Client: This site on a Rieske domain-containing protein from Ciona mixes acidic side chains with histidine and tyrosine rings. How does a binder cover those rings while accommodating charges that prefer water?

The target sequence: MSQDHDRRLLDAGKKNLNQTQMKPKVWQFIGFKSIIETAMCQRVYASTCKKEDVALFFVRNKFYAINATCPHVGGPLDTIVDMEDLLRREVPHVICPWHHYVYNLETGIAEEGLKAEIYNVKVEEEKVYILHHAKLSLKPFETEI

The starting 66-residue minibinder: SQPEIIRHVYQRLQRRLAGASPADQAEFRRAYEELLRAFRSGAISAHEVLRRLRRLKRRLERRERQ

Structure prediction before any mutation:
Amino acid sequence: MSQDHDRRLLDAGKKNLNQTQMKPKVWQFIGFKSIIETAMCQRVYASTCKKEDVALFFVRNKFYAINATCPHVGGPLDTIVDMEDLLRREVPHVICPWHHYVYNLETGIAEEGLKAEIYNVKVEEEKVYILHHAKLSLKPFETEI
Amino acid sequence: SQPEIIRHVYQRLQRRLAGASPADQAEFRRAYEELLRAFRSGAISAHEVLRRLRRLKRRLERRERQ
């Protein structure tokens, strides 16, 4: 009883905050594997804002998706600073080119308490999806001009 | 600036080696000083300084575990 009421109260409050700032995540189609896997690293654009863009990596036949904005001071995580650092560890890591914080691509964890959001990726019938609350595209979303 | 970024990263890596032997800490400091001089002279890029520092730190960490 109290757990259900607490959950519903928490869910309602959480939904109110989420509905003003966050939406539920759904599988967003981003493209075909045969095209996407040709790049080891690329930016996937979010329909909402640049801070929700995703850095998509393809390493040793597996996709990894991390927020493209470094949580330190906003450097771009959609780059390969050093191929050896990307490939040397069993779990690949990305390095922010600004201050060289190193992020585990499975957990998003770096030193000094920094953590970047990790997104689930799936491939079904040659189609690649990322679990994200915004629509995603391999091309920037157009703005009104 | 690039020198400020190099110093920042060096200090961060140095803290990760705080438990290492005095000899290993001295080796890391000497490497930093040499790499910084090479950067200032234009012989290597800031990226190469930081790459070599990261690799040296990893080598020293492995040696400390042995």
């Amino acid at each position: 009883m109290s757990q259900d009421h607490d959950r519903r109260l928490l869910d309602a409050g959480k939904k109110n905050l989420n509905q003003t700032q966050m939406k539920p995540k759904v599988w967003q189609f981003i493209g075909f594997k045969s095209i996407i896997e040709t790049a080891m690293c690329q930016r996937v654009y979010a329909s909402t804002c640049k801070k929700e863009d995703v850095a998509l990596f393809f390493v040793r036949n597996k996709f990894y998706a991390i927020n493209a904005t470094c949580p330190h001071v906003g450097g771009p995580l959609d780059t390969i600073v050093d191929m050896e650092d990307l490939l040397r560890r069993e779990v690949p890591h990305v390095i922010c080119p600004w201050h060289h914080y190193v992020y585990n691509l499975e957990t998003g964890i770096a030193e000094e308490g920094l953590k970047a959001e990790i997104y689930n990726v799936k491939v079904e019938e040659e189609k690649v999806y990322i679990l994200h609350h915004a629509k995603l595209s391999l091309k920037p979303f157009e703005t009104e001009i | 600036s690039q020198p400020e970024i190099i110093r920042h990263v060096y200090q961060r890596l140095q803290r990760r080696l705080a438990g290492a032997s005095p000899a290993d800490q001295a080796e890391f400091r000497r490497a930093y000083e040499e790499l910084l001089r090479a950067f200032r002279s234009g012989a290597i890029s800031a990226h190469e300084v930081l790459r070599r520092l990261r690799r040296l730190k990893r080598r020293l960490e492995r040696r400390e575990r042995q």

Consultant: The binder's helix 1 faces the target's His99, Tyr101, Glu111 and Glu112, while helix 3 faces Asp82, Glu84, Asp85 and His100. All structures and outcomes here are computed predictions, not measurements. Each variant is compared with the working design, the best so far.

Client: Binder His8 rests against target His99, while Arg54 pairs with target Asp82 and Asp85, touches Ile95 and hydrogen-bonds to His100. Is binding better with p.His8Ser and p.Arg54Lys?

Consultant: No, it is predicted to be worse, and no reliable pose emerges. Serine may be too small, or lysine unable to reproduce arginine's spread of bonds. The starting sequence remains the working design.

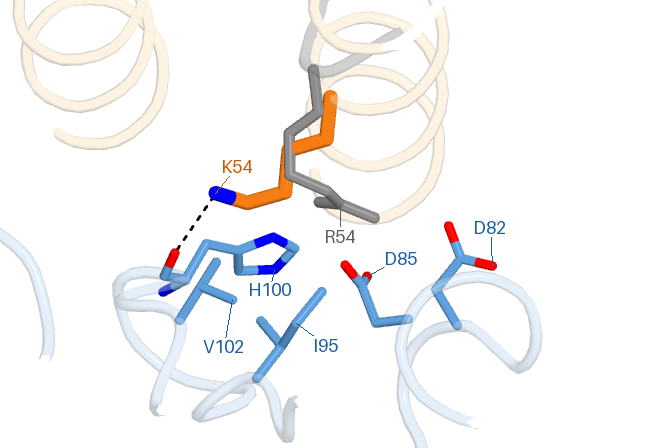
Binder p.Arg54Lys near target Asp82, Asp85 and His100, with the old side chain gray, the new one orange and target residues blue. Only one of the repeated predictions is pictured each time, with dashes for its possible hydrogen bonds; the discussion ignores those that don't recur across predictions.

Client: Binder Ile5 grazes target Trp98 and His99. Arg55 pairs with target Asp82 and Glu84, and Arg58 with Asp85, near the target's Arg88 and Arg89. Would p.Ile5Leu, p.Arg55Met and p.Arg58Gln together outcompete the working design?

Consultant: No, that variant is expected to lose heavily. Its placement is uncertain. Removing positive charges beside an acidic patch may contribute, but no mutation is isolated.

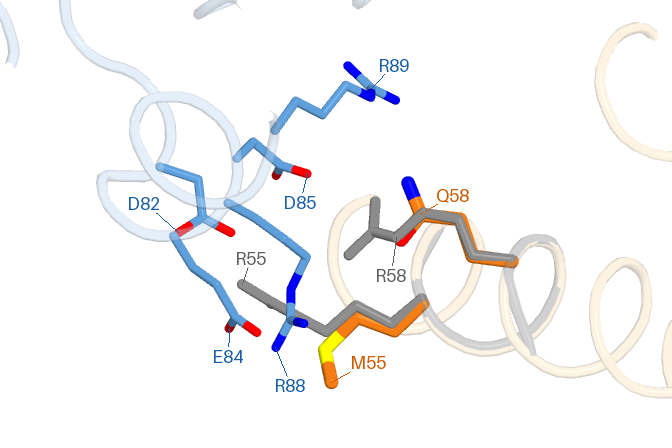
Mutations p.Arg58Gln and p.Arg55Met on the earlier pose, near target Asp82, Glu84 and Asp85.

Client: Binder Arg16 forms a salt bridge with target Glu111. What is the outcome of p.Arg16Glu, with p.Arg54His and p.Arg55Trp opposite the acidic patch?

Consultant: A reduction in predicted binding, with no dependable arrangement. Glutamate probably repels target Glu111, and neither ring offers arginine's steady charge.

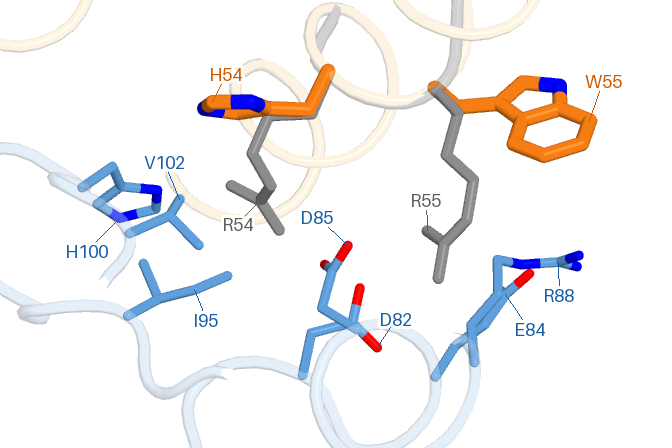
Mutations p.Arg54His and p.Arg55Trp on the earlier pose, near target Asp82, Glu84 and Asp85.

Client: Binder Arg12 hydrogen-bonds to the target backbone at His99 and His100, lies against Tyr101, Glu111 and Glu112, and pairs with Glu111. Does p.Arg12Glu, with p.Arg16Leu and p.Arg58Lys at two other salt bridges, make a better or worse binder?

Consultant: A far worse one, as modelled. The new contacts are unresolved, but an acid at position 12 would plausibly lose the backbone bonds and repel the target's glutamates.

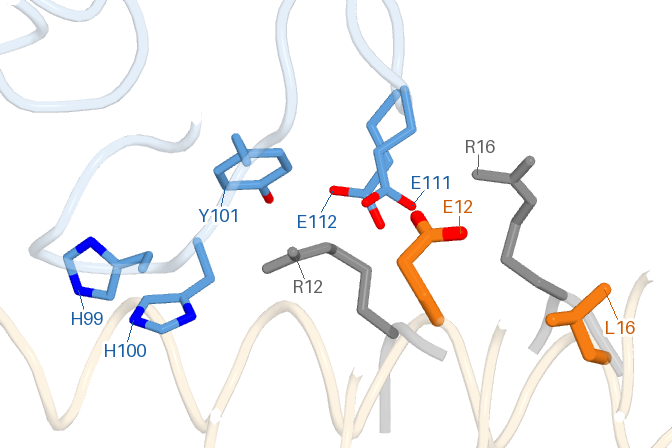
Mutations p.Arg12Glu and p.Arg16Leu on the earlier pose, near target His99, His100 and Glu111.

Client: Does p.Arg55Lys alone, at the arginine bridging target Asp82 and Glu84, give tighter binding?

Consultant: No, computed binding is essentially unchanged, so the working design keeps arginine. The lysine makes no lasting contact, and binder Val9 stops touching target His99. This suggests that Arg55's salt bridges are dispensable, at least while the positive charge remains.

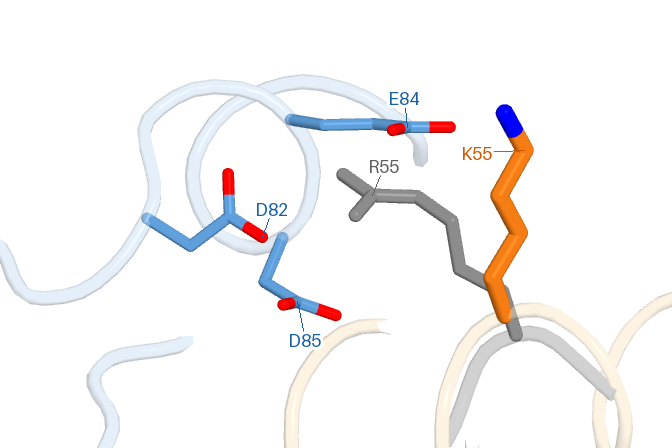
Mutation p.Arg55Lys with target Asp82, Glu84 and Asp85.

Client: Keep or toss p.His8Tyr, at the ring that meets target His99?

Consultant: Toss; predicted binding worsens sharply. The binder has no well-defined position, and the larger ring may simply not fit.

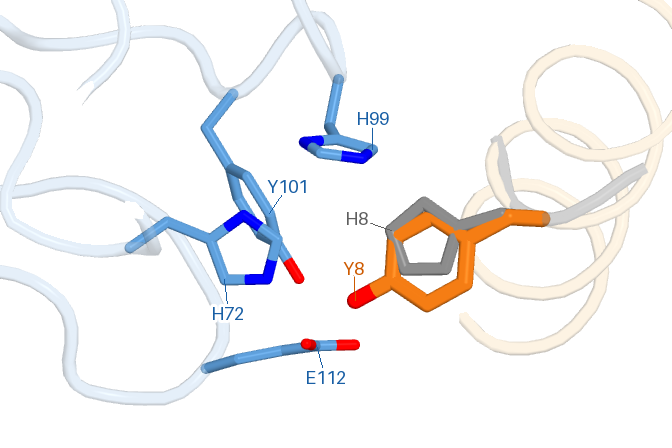
Mutation p.His8Tyr on the earlier pose, near target His72, His99 and Tyr101.

Client: Binder Leu50, in helix 3, leans on target His100. Is binding better with p.Leu50Glu?

Consultant: No, much worse in the prediction, with no trustworthy pose. Glutamate likely spoils a nonpolar contact while bringing negative charge toward an acidic surface.

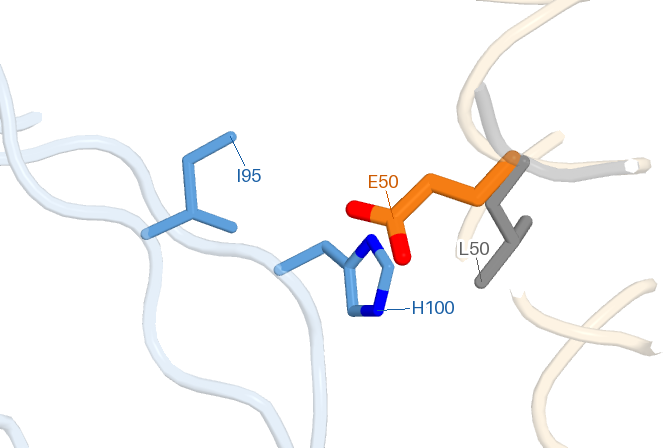
Mutation p.Leu50Glu on the earlier pose, near target Ile95 and His100.

Client: Would p.Arg12Leu, replacing the arginine that reaches the target backbone, outcompete the working design?

Consultant: No, it is predicted to lose by a wide margin. No clear complex forms in the model. Leucine's side chain offers neither hydrogen bonds nor charge, so Arg12 apparently supplies more than packing.

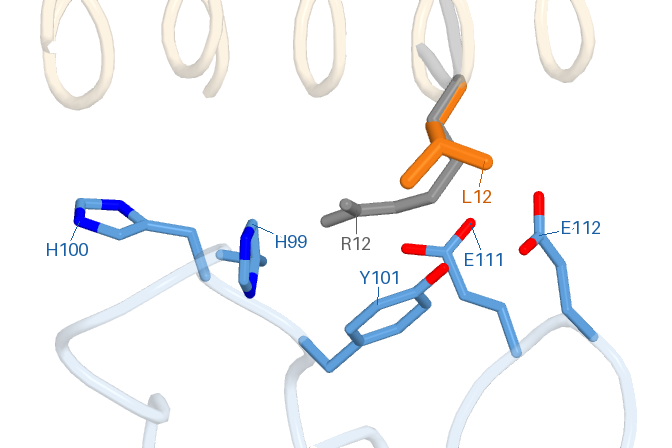
Mutation p.Arg12Leu on the earlier pose, near target His99, His100 and Tyr101.

Client: Binder Arg51 pairs with target Asp82 and Glu84. What comes of p.Arg51Ala, plus p.Arg12Asn and p.Leu50Asp at two contacts with target His100?

Consultant: A large drop in expected binding, leaving the geometry unsettled. Asparagine may be too short to replace arginine, and aspartate puts an acid at position 50 again. Their shares cannot be separated from alanine's.

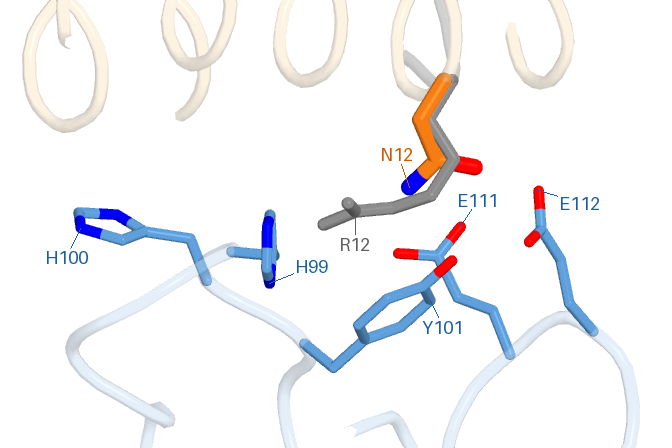
Mutation p.Arg12Asn on the earlier pose, near target His99, His100 and Glu111.

Client: Binder Arg12 and Arg16 share target Glu111, and Arg55 reaches target Asp82 and Glu84. Do p.Arg12Glu, p.Arg16Met and p.Arg55Tyr make a better or worse binder?

Consultant: A much worse one, by prediction, and its contacts cannot be read reliably. Losing three positive charges and adding a negative one probably suits this site poorly.

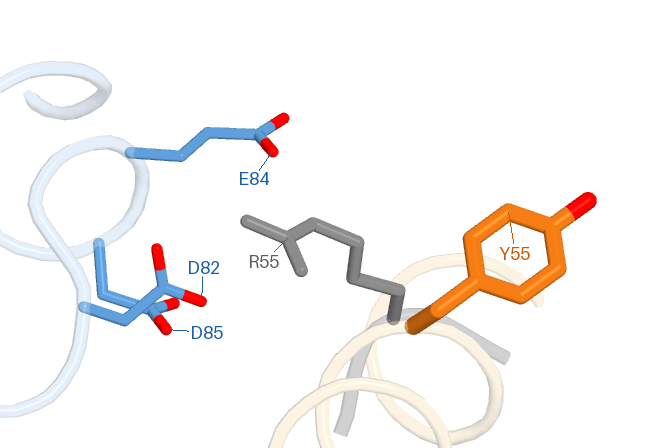
Mutation p.Arg55Tyr on the earlier pose, near target Asp82, Glu84 and Asp85.

Client: Binder Arg15 pairs with target Glu112, and Leu50 touches target His100. Is binding tighter with p.Arg15Glu and p.Leu50Pro?

Consultant: No; modelled binding is far weaker, without a settled pose. Proline may disrupt helix 3, and the reversed charge may repel target Glu112.

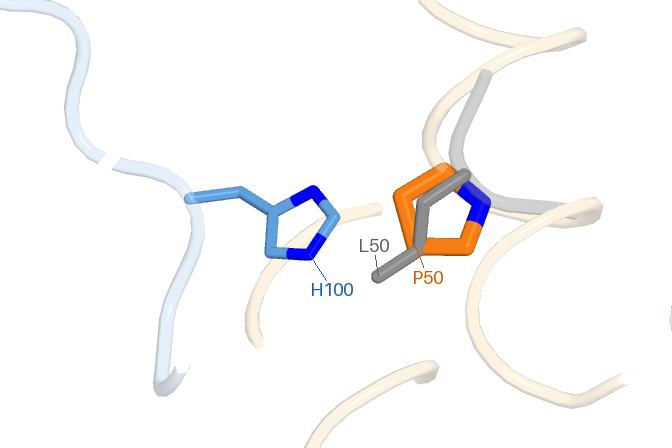
Mutation p.Leu50Pro on the earlier pose, near target His100.

Client: Binder Ile5 only brushes target Trp98 and His99, Val49 has no stable target contact, and Leu50 meets target His100. Keep or toss p.Ile5Val, p.Val49Ala and p.Leu50Ile?

Consultant: Keep; predicted binding improves, and this becomes the working design. Binder Val5 settles against target His99, and Ile50 retains the His100 contact. Binder Val9 and Arg54 lose their packing with target His99 and Ile95, respectively. The reshaped nonpolar side chains may fit better, though none earns individual credit.

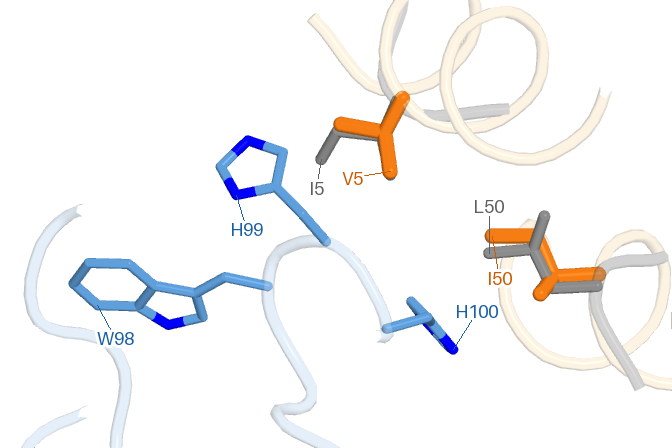
Mutations p.Ile5Val and p.Leu50Ile with target Trp98, His99 and His100.

Client: Binder Arg12 still holds the target backbone, Arg54 bonds to target Asp82, Asp85 and His100, and Arg58 pairs with Asp85. Is binding better with p.Arg12Phe, p.Arg54Phe and p.Arg58Glu?

Consultant: No, it is computed to be worse, and the binder sits differently. Its Phe12 lies against target Asp82 and Met83, its Phe54 meets target Ile95 and His100, and its Glu58 finds no steady partner. The new packing apparently fails to repay the lost polar bonds.

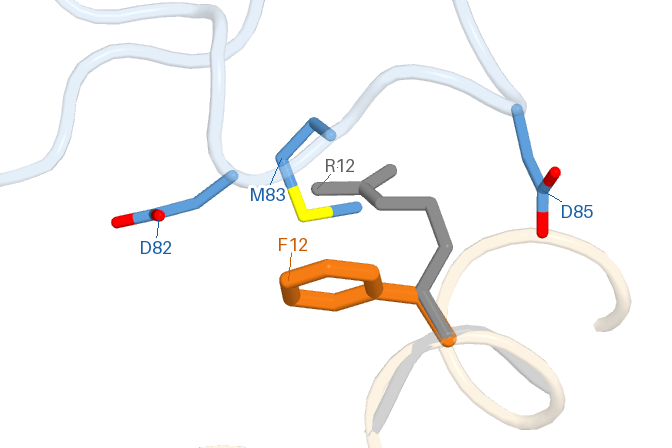
Mutation p.Arg12Phe near target Asp82, Met83 and Asp85, with the old binder laid onto the new pose.

Client: Binder His47 skims target His100, while Arg55 and Arg58 pair with target Glu84 and Asp85. Would p.His47Pro, p.Arg55Lys and p.Arg58Glu outcompete the working design?

Consultant: No, the variant is expected to fall far behind, and its placement is doubtful. Lysine alone is tolerated in the starting design, so suspicion falls on proline within a helix and glutamate facing an acid.

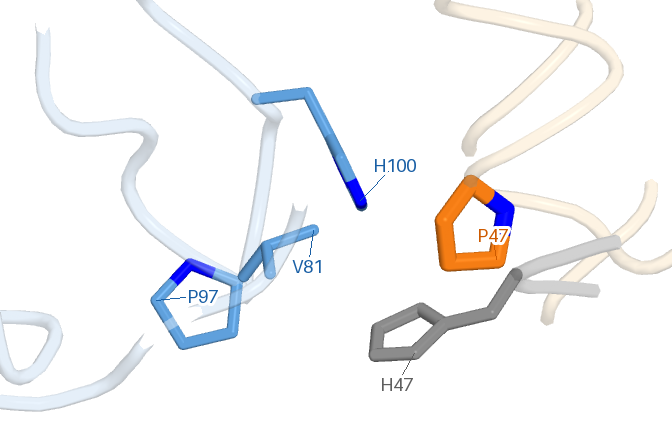
Mutation p.His47Pro with target Val81, Pro97 and His100.

Client: Binder His47 is near target His100, and Arg51 and Arg54 both contact target Asp82. What is the outcome of p.His47Gln, p.Arg51Trp and p.Arg54Tyr?

Consultant: A steep reduction in predicted binding, with no convincing pose. Bulky neutral rings are probably poor substitutes for arginines beside the target's aspartates.

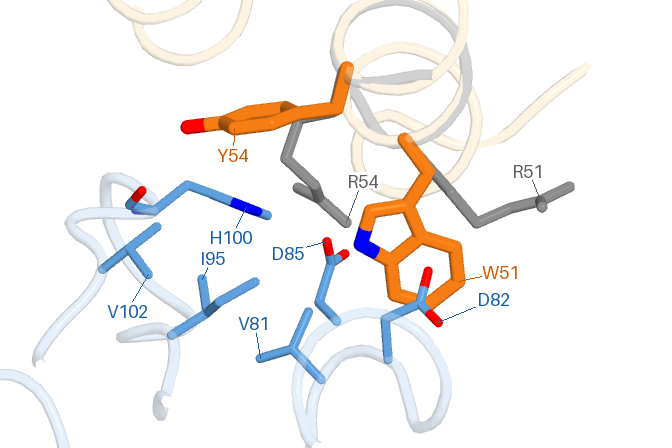
Mutations p.Arg54Tyr and p.Arg51Trp on the earlier pose, near target Asp82, Asp85 and His100.

Client: Binder Gln2, in helix 1, and Glu61, in helix 3, make no consistent target contact. Do p.Gln2Glu and p.Glu61Lys give a better or worse binder?

Consultant: A better one, as predicted, and both join the working design. Neither new residue steadily touches the target, so the contacts do not explain the gain.

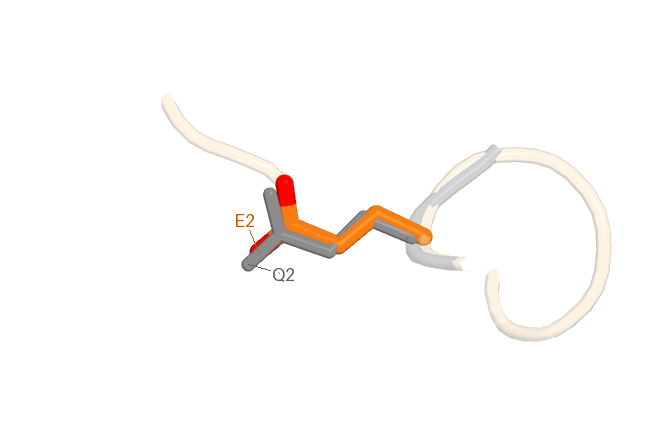
Mutation p.Gln2Glu, with no target residue close enough to draw.

Client: Binder Arg51 pairs with target Asp82, and Arg54 bonds to target Asp82, Asp85 and His100. Is binding tighter with p.Arg51Glu and p.Arg54Asp?

Consultant: No; expected binding is much weaker, and no dependable interface appears. Setting acids against acids likely turns attraction into repulsion.

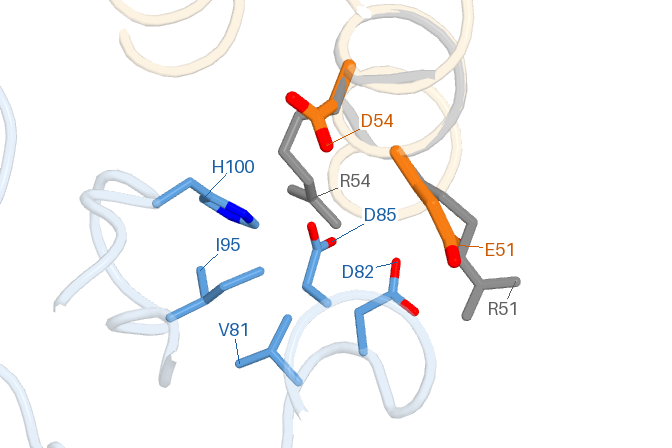
Mutations p.Arg54Asp and p.Arg51Glu on the earlier pose, near target Asp82 and Asp85.

Client: Binder Arg16 still forms its salt bridge with target Glu111. Keep or toss p.Arg16Leu alone?

Consultant: Keep; predicted binding improves greatly. Leu16 lies against target Glu111 and Glu112. Binder Arg12 switches its salt bridge from Glu111 to Glu112, and binder Lys57 takes up Glu111. Meanwhile, binder Val5 loses target His99, binder Arg15 loses its bridge to Glu112, and binder Arg58 approaches the like-charged target Arg89.

Leucine plausibly covers the glutamates' carbon stems while other residues satisfy their charges. The poor result of the earlier variant containing this mutation may therefore stem from p.Arg12Glu.

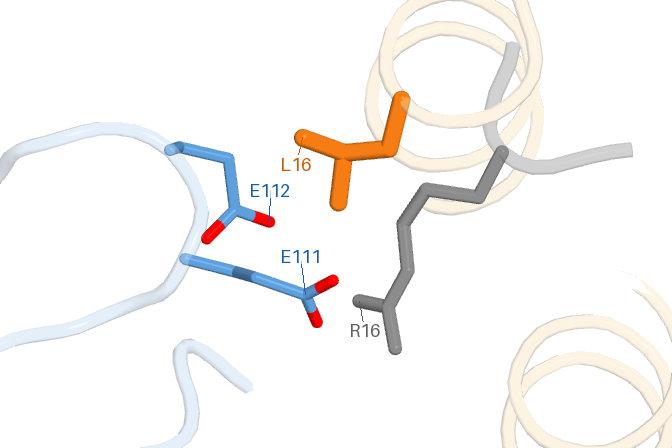
Mutation p.Arg16Leu with target Glu111 and Glu112.

Client: Which design is best overall?

Consultant: The one carrying p.Gln2Glu, p.Ile5Val, p.Arg16Leu, p.Val49Ala, p.Leu50Ile and p.Glu61Lys. It is predicted to bind far better than the start, with a confidently modelled interface.

Its sequence: SEPEVIRHVYQRLQRLLAGASPADQAEFRRAYEELLRAFRSGAISAHEAIRRLRRLKRRLKRRERQ

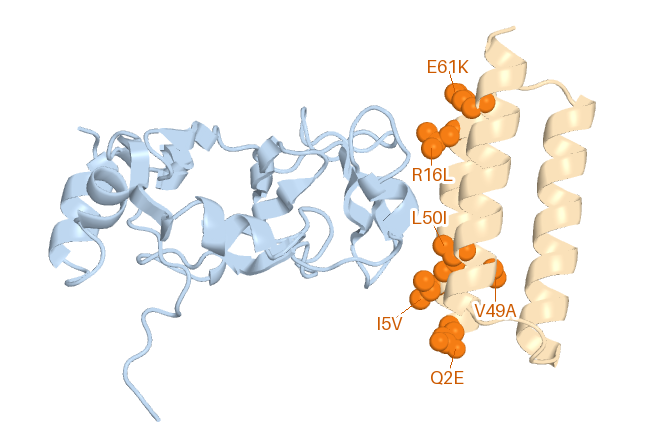
The whole final complex, with the target pale blue, the binder pale orange and side chains that differ from the start as orange spheres.

Client: What does this target want from a binder?

Consultant: On helix 1, the predictions favor arginine at 12, reaching the target backbone at His99 and His100, histidine at 8 against target His99, and leucine at 16 against target Glu111 and Glu112.

On helix 3, they favor a branched nonpolar residue at 50 against target His100, along with positive side chains. Binder Arg51 and Arg54 face the target's Asp82, Glu84 and Asp85 patch, though their importance is inferred only from combined mutations. Binder Lys57 pairs with target Glu111, binder His47 hydrogen-bonds to the backbone of target Val81, and position 55 tolerates lysine.

They disfavor replacing Arg12, tyrosine at 8, acids at 50, 51 or 54, and probably proline in helix 3. Positive charge broadly suits this site, but an individual salt bridge can be worth trading for packing when another residue can take over the pairing.